# A nanobody against a Thioalkalivibrio MarR-family regulator

The binder, a nanobody, covers a surface of helices, strands and loops on a MarR-family transcriptional regulator from Thioalkalivibrio. This surface mixes hydrophobic, polar and positively charged side chains.

Target sequence: MPEATTQPEPLKTLPEETRLQALRLLAENPELTQRELADELGISLGATNYVLRALIDQGWVKAENFRKSHRKRAYLYLLTPAGLAEKLRVTRAFLALKQAKYRAIEQEIETLRRELREETGA

Starting binder: EVQLVESGGGLVQAGDSLRLSCTASGRTINNASVAWFRQAPGKEREFVSVISWLIDDTDYADSVRGRFSISADSAKNTVYLQMNSLKPEDTAVYYCAVRLVFDDDEDFTEDTADHWGQGTQVTVSS

Co-folded model of the target and the binder:
């Protein structure tokens, strides 16, 4: 429970899907800028700041100053060992959910097929 | 609404130290970038130092690097500018400014600031 919240949010935590997407994007490219991450997530820059804050506060991501050129700073947003573990945990959770939905859809399809085959009521 | 209040200015002698404070109210600014600017009489306002709270990173203008130090206290929603080895050319009105959205691909400039403090006078006599 985030007890020290000074600005209530509709959700106290990130949706797991957004969390996974952000962790996957940063795992693939730690050099993403905040604007690039926002574009990939399909959200505003300000909302992206909140995503990054949540990941940093949980200890899943850290930012390191990385200078690409003489005059321009760049940052790396690296997954920590805990962040990699969380990425794996959420990946497994979503896979299990998708597999369950797939099996449920298969059963619904078979029910409909049976109903069509049973065209002769008695 | 965010409001910034600077304090800590005054009259000091060359070589002295002084600490400025910038306290924010209205919201927590721990995702923000907070910068100090200064304006000497007859000159344009110039960048002094910035702290980007989200990623805990700082930067300084070359003229103050090694003498000034910026820090933050999130519990007090306050940013500090410790000014050591003050020189007469440091005499200026010092302003704090905040940019509420962190953008790692854009420098913090006067034009990108969302809110400004009222300014505090620092005068360094020789």
């Amino acid at each position: 429970m985030p007890e020290a919240t000074t600005q209530p949010e509709p959700l106290k935590t990130l949706p797991e899907e957004t969390r996974l997407q952000a962790l996957r994007l940063l795992a693939e490219n730690p050099e993403l800028t905040q604007r690039e991450l926002a574009d990939e997530l399909g959200i505003s820059l300000g909302a992206t700041n909140y995503v990054l804050r949540a990941l940093i506060d949980q200890g899943w991501v850290k930012a390191e100053n990385f200078r690409k050129s003489h005059r321009k700073r760049a940052y790396l947003y690296l997954l920590t060992p805990a962040g990699l573990a969380e990425k794996l945990r959420v990946t497994r959770a979503f896979l299990a959910l998708k597999q369950a939905k797939y099996r449920a859809i298969e059963q619904e399809i078979e029910t409909l097929r049976r109903e069509l085959r049973e065209e002769t009521g008695a | 609404e965010v409001q910034l209040v600077e304090s800590g200015g005054g009259l000091v002698q060359a070589g002295d130290s002084l600490r400025l404070s910038c306290t924010a109210s209205g919201r927590t600014i721990n995702n923000a970038s907070v910068a100090w600017f200064r304006q000497a009489p007859g000159k344009e306002r110039e960048f002094v130092s910035v702290i980007s709270w989200l990623i805990d990173d700082t930067d300084y203008a070359d003229s103050v690097r090694g003498r000034f130090s910026i820090s933050a206290d999130s519990a007090k929603n306050t940013v500090y500018l410790q000014m050591n080895s003050l020189k007469p050319e440091d005499t200026a009105v010092y302003y704090c400014a905040v940019r509420l959205v962190f953008d790692d691909d854009e420098d913090f400039t006067e034009d990108t600031a969302d809110h400004w403090g009222q300014g505090t006078q620092v005068t360094v006599s020789s």

Numbering is sequential along each chain and follows no antibody scheme. No binder here has been made or tested; all structures and binding effects are predicted.

## The target's helix and strands

Trial 1 introduces W53Q/L54Y/D57S/F102Q. Binder W53 forms a backbone hydrogen bond with target R53, and L54 rests on target N49, L52 and R53. Binder D57 engages target N65, R73 and Y75, while F102 meets target Q34, N49 and Y75. This variant is predicted to bind far more weakly than the starting design. It has no reliable pose, and no single substitution can be blamed.

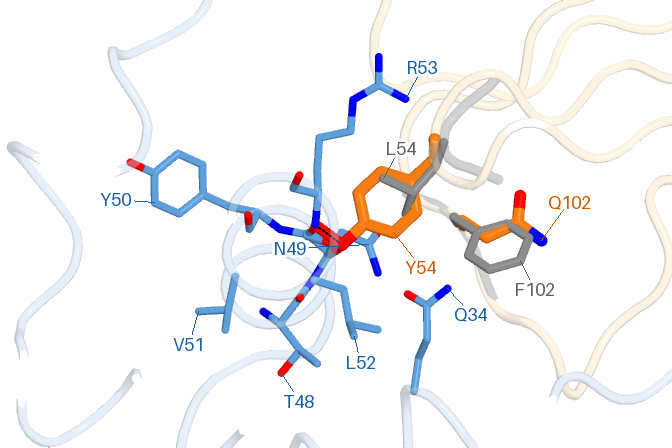
L54Y/F102Q near target Q34, N49, L52 and R53, with old side chains gray, new ones orange and target residues blue. Dashes in these pictures mark polar contacts in a single prediction; the description keeps to bonds found in a majority of the models.

Trial 2 makes I55V in CDR2, where isoleucine lies against target strand residues A63 and Y75. The variant is modelled as an improved binder and is carried forward. Valine keeps both contacts, suggesting that a smaller branched hydrophobic group fits more comfortably.

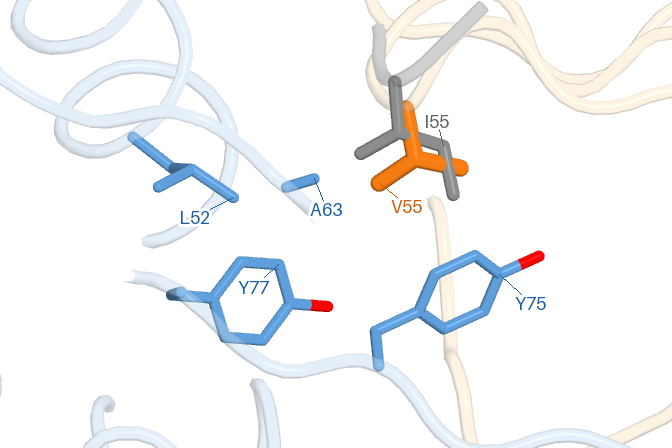
I55V beside target L52, A63, Y75 and Y77.

Trial 3 combines I29S/W53F. Binder I29 has no stable target contact, and W53 has its backbone hydrogen bond to target R53. With these substitutions, the binder is expected to bind better, and both are kept. S29 stays off the interface, F53 retains the bond, and V55 now also reaches target Y77. That added packing may help, but the two substitutions' effects cannot be separated.

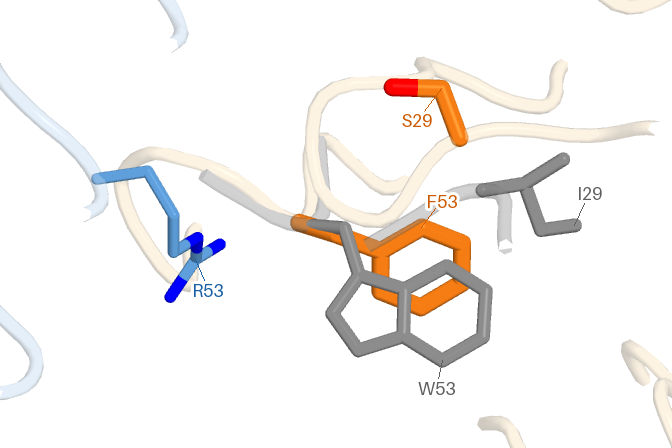
I29S/W53F with target R53.

Trial 4 makes N30Y/E106K. Binder N30 has a backbone hydrogen bond to target R53, and E106 only grazes target R35. Here the pair lowers predicted binding. Y30 trades the bond for packing against R53, while binder N31 loses its own bond to that arginine and V55 leaves target Y77. K106 brings a positive charge near R35, so repulsion, lost contacts or both may be responsible.

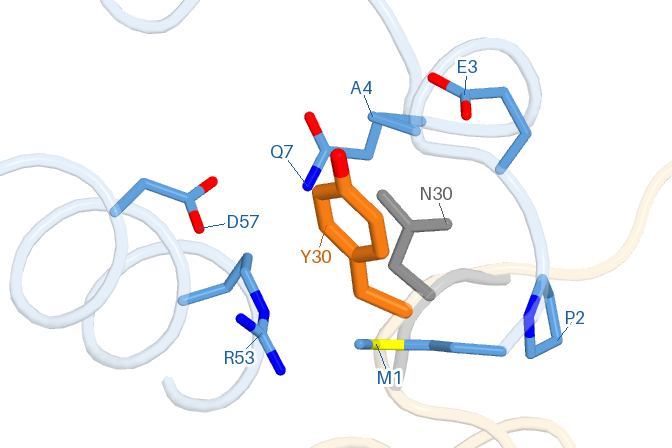
N30Y near target R53, with the old binder laid onto the new pose.

Trial 5 introduces N30S/L54V/F102L/D104L. Binder N30 and L54 contact target R53, and F102 lies against target Q34 and Y75. Binder D104 nestles among target T33, Q34 and Y75, hydrogen-bonding to Y77 and the Q34 backbone. Computed binding is greatly diminished, and the pose is uncertain. Leucine cannot supply the aspartate's hydrogen bonds, which is one possible cause.

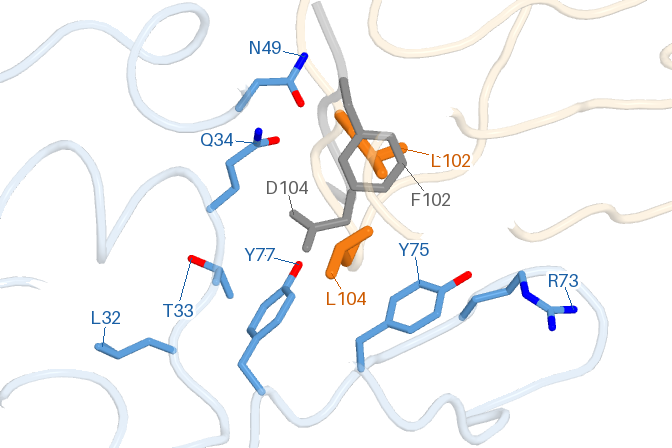
F102L/D104L among target T33, Q34, N49, Y75 and Y77.

Trial 6 combines N31I/A32Y/V34M/S52F. Of the old residues, only N31 steadily touches the target, lying against N49 and hydrogen-bonding to R53. This binder is predicted to bind more strongly than the best design so far, and replaces it. I31 and M34 make no stable contact, but Y32 meets target N49 and hydrogen-bonds to the Y50 backbone, and F52 leans on target R73. The salt bridge to R73 passes from binder D57 to D107, while N30 loses its bond to target R53 and V101 leaves target G46. The new aromatic contacts may outweigh these losses, though this trial isolates neither.

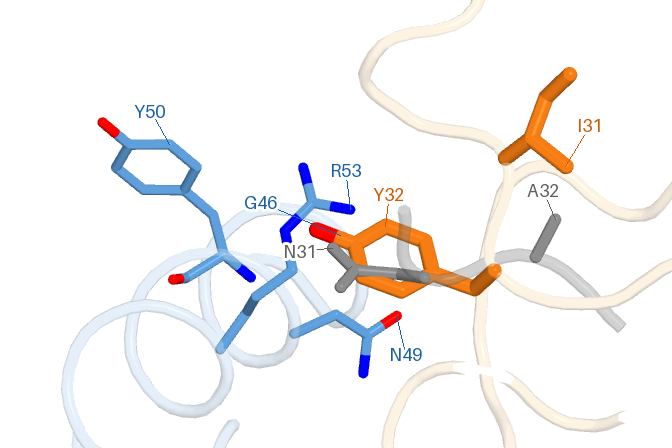
N31I/A32Y beside target G46, N49, Y50 and R53.

## CDR3 and the surface around target Q34

Trial 7 makes I31L/D103Y. Binder I31 is off the interface, whereas D103 lies against target R35 and L45 and forms a salt bridge with R35. The variant is modelled as a severely compromised binder. Y103 keeps the packing but loses the bridge, and L54 exchanges target N49 for I56. Binder L31 gains a backbone hydrogen bond to target R53, and D105 and E106 now pair with target R35. Neighboring acids may be poor replacements for a charge at 103, although I31L could also contribute.

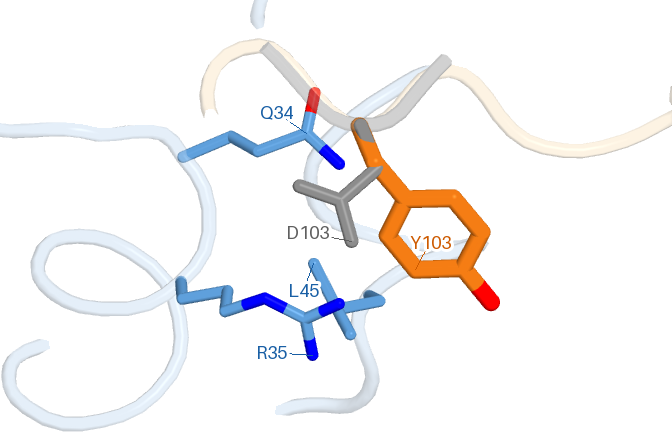
D103Y with target Q34, R35 and L45.

Trial 8 makes D104G alone, removing the side chain that sits among target T33, Q34, Y75 and Y77. With glycine in place, the binder is expected to bind far worse. No dependable pose emerges. The aspartate probably anchors CDR3 through its hydrogen bonds, and glycine may also loosen the loop.

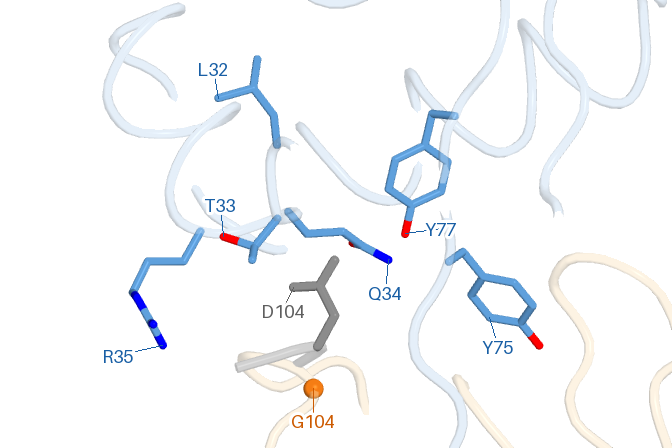
D104G near target T33, Q34, Y75 and Y77.

Trial 9 introduces L54E/V101I/D103S/D104S. Binder L54 covers target N49, L52 and R53, V101 touches target L45, and the aspartates hold target R35, Q34 and Y77. Here the set sharply lowers predicted binding, leaving the pose unresolved. Charging a hydrophobic contact and removing both CDR3 carboxylates are plausible costs.

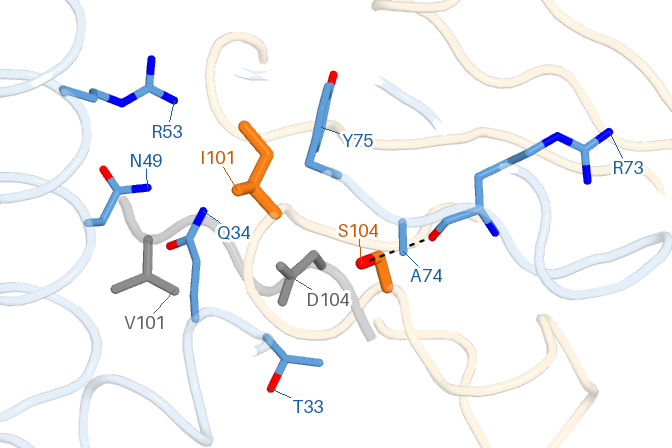
V101I/D104S with target T33, Q34, N49 and Y75.

Trial 10 combines I31T/D57N/D104W/D107E. Binder I31 has no steady partner, D57 hydrogen-bonds to target N65 and Y75, D104 bonds to target Q34 and Y77, and D107 pairs with target R73. Modelled binding is strongly diminished, and new contacts cannot be assigned. Tryptophan may be too bulky for the polar site at 104, though it is not tried alone.

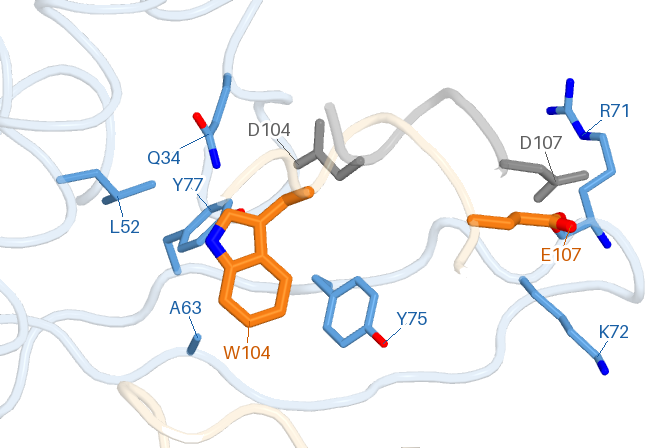
D104W/D107E near target Q34, K72, Y75 and Y77.

## CDR2 and CDR3 around target Y75 and N49

Trial 11 makes V55S, where valine sits against target A63, Y75 and Y77. This binder is predicted to bind far more weakly than the best design so far, and cannot be placed reliably. Serine is probably too small and polar for a patch where valine also outperforms the larger isoleucine.

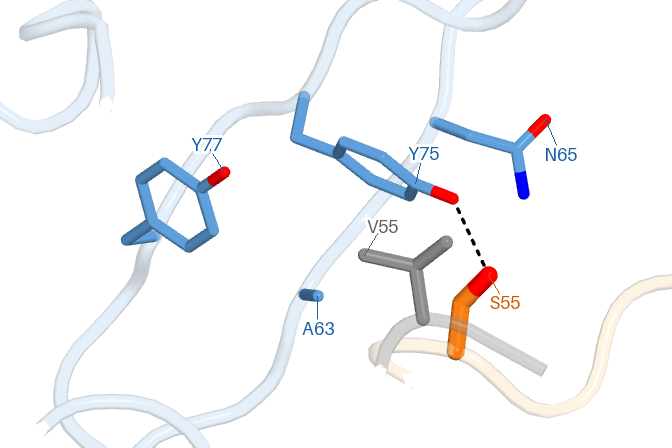
V55S beside target A63, N65, Y75 and Y77.

Trial 12 introduces I31T/L54R/D57N/D105A. Binder L54 rests on the helix bearing target R53, and D57 bonds to target N65 and Y75. Binder I31 lacks a stable contact, and D105 only brushes target T33 and K72. The variant is modelled as a much poorer binder with no settled pose. Repulsion between the new arginine and target R53 may contribute.

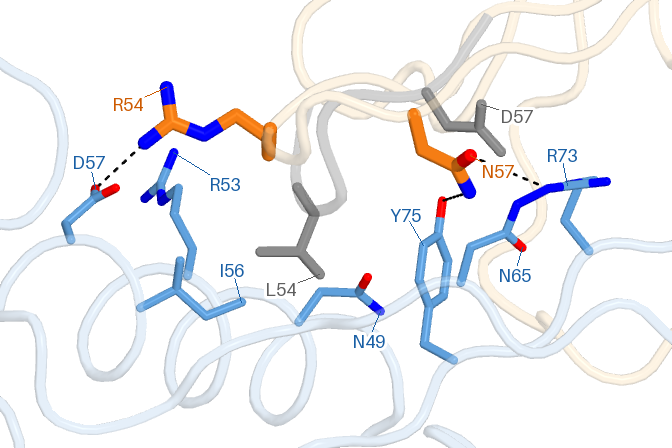
L54R/D57N near target N49, R53, N65 and Y75.

Trial 13 combines Y32D/D57N/V101T/D105E. These binder residues meet, respectively, target N49 and Y50, N65 and Y75, L45, and marginally T33 and K72. With this set, the binder is expected to bind far worse. Its pose is uncertain, but lost aromatic and hydrophobic packing is a possible explanation.

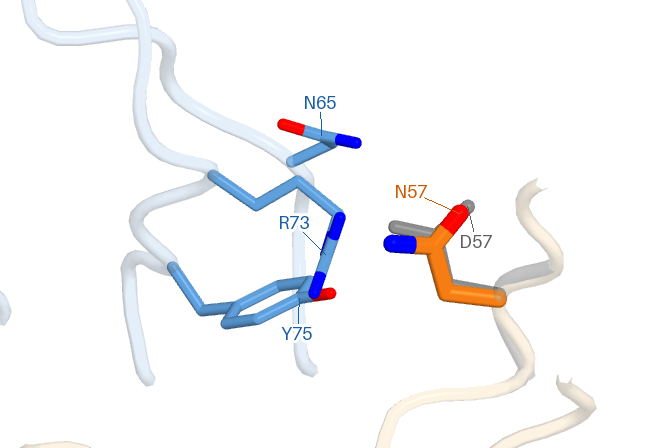
D57N with target N65, R73 and Y75, the variant laid onto the earlier design's pose.

Trial 14 makes F102R. The phenylalanine presses against target Q34 and Y75 and has a backbone hydrogen bond to N49. Here the substitution greatly lowers predicted binding, and no trustworthy pose results. A flexible, charged side chain probably cannot reproduce the ring's packing.

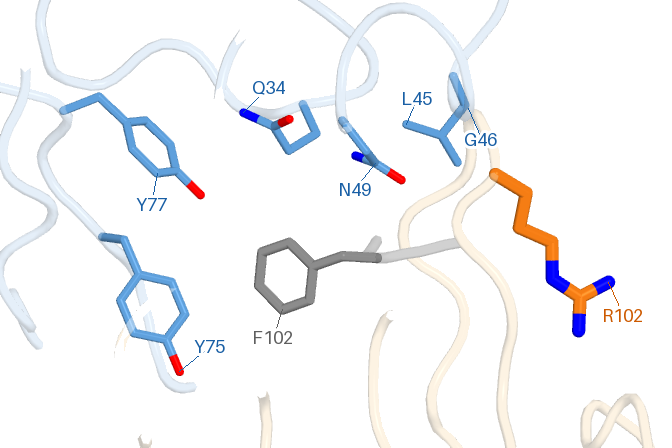
F102R near target Q34, N49 and Y75, the variant laid onto the earlier design's pose.

Trial 15 introduces I31G/V55P/V101P/D103W. Binder I31 has no steady contact, V55 lies on the target strands, V101 touches target L45, and D103 pairs with target R35. Computed binding is severely diminished, without a clear pose. The prolines may distort both loops, and tryptophan cannot form the salt bridge.

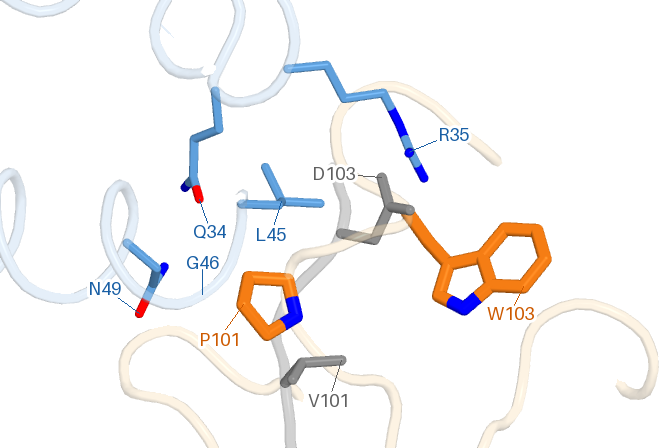
V101P/D103W beside target R35, L45 and G46.

## The rim and target K72 and R73

Trial 16 makes D105Y, where aspartate only skims target T33 and K72. This binder is predicted to bind about as strongly as the best design so far, which is retained. Y105 rests against K72, apparently with little net benefit.

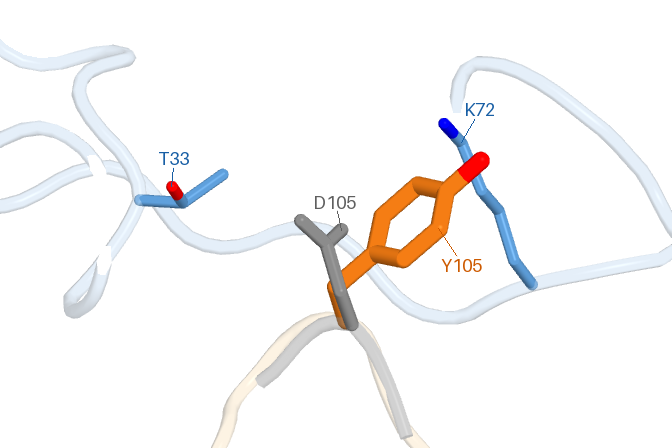
D105Y with target T33 and K72.

Trial 17 makes T112N at a CDR3 position with no stable target contact. The variant is modelled as a roughly equivalent binder and is not kept. Asparagine also stays clear of the target, which likely explains the result.

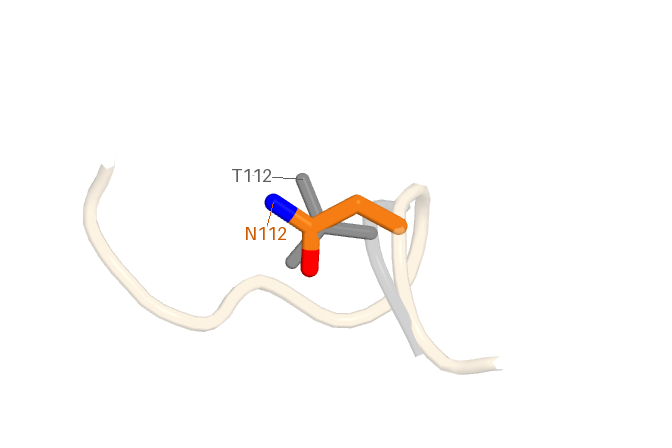
T112N, with no target residue close enough to be drawn.

Trial 18 makes F52P, replacing the ring that leans on target R73. With proline in place, the binder is expected to bind worse. P52 makes no steady contact and binder L54 loses target L52, although binder D57 regains its salt bridge to R73. The ring's packing probably helps, but proline may also disturb CDR2.

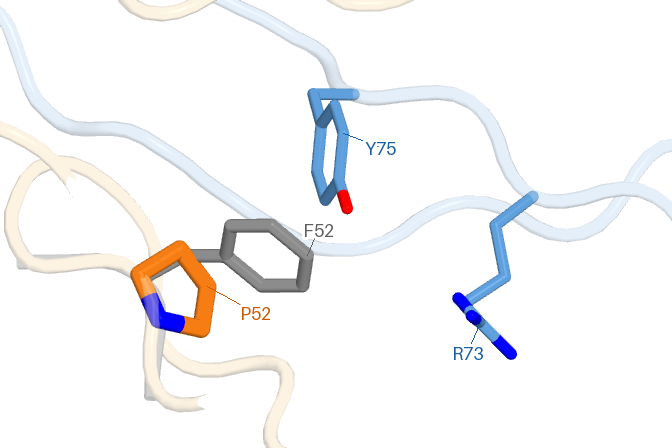
F52P near target R73 and Y75.

## The interface as a whole

The best design overall comes from trial 6 and carries I29S/N31I/A32Y/V34M/S52F/W53F/I55V. It is predicted to bind far better than the starting design, and its interface is modelled with confidence.

Final binder: EVQLVESGGGLVQAGDSLRLSCTASGRTSNIYSMAWFRQAPGKEREFVSVIFFLVDDTDYADSVRGRFSISADSAKNTVYLQMNSLKPEDTAVYYCAVRLVFDDDEDFTEDTADHWGQGTQVTVSS

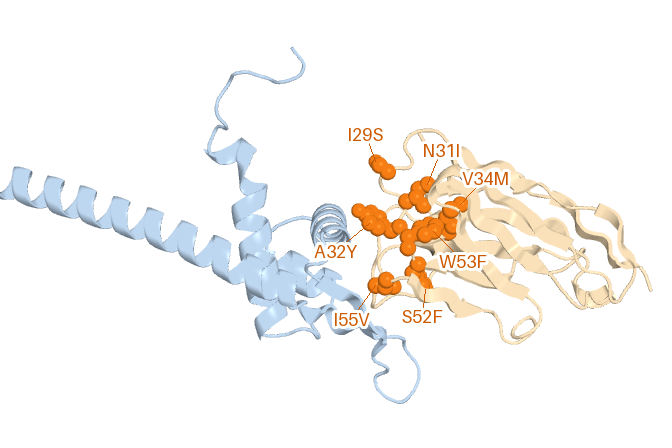
The final complex, with the target pale blue, the binder pale orange and side chains that differ from the start as orange spheres.

The predictions favor a binder that surrounds target Y75 with a compact hydrophobic valine at 55, an aromatic ring at 102 and a hydrogen-bonding aspartate at 104. Single substitutions support each of these, as well as phenylalanine at 52 against target R73.

Contacts and combined substitutions more tentatively favor binder Y32, L54 and V101 on the target helix, D57 at target N65 and Y75, and acids facing the arginines: D103 at target R35, and D59 and D107 at target R73. Binder positions 105 and 112 appear tolerant. The predictions argue against a small polar residue at 55, arginine at 102, proline at 52 and removal of the aspartate at 104. Less certainly, they disfavor losing the charge at 103 or placing positive charges beside the target's arginines.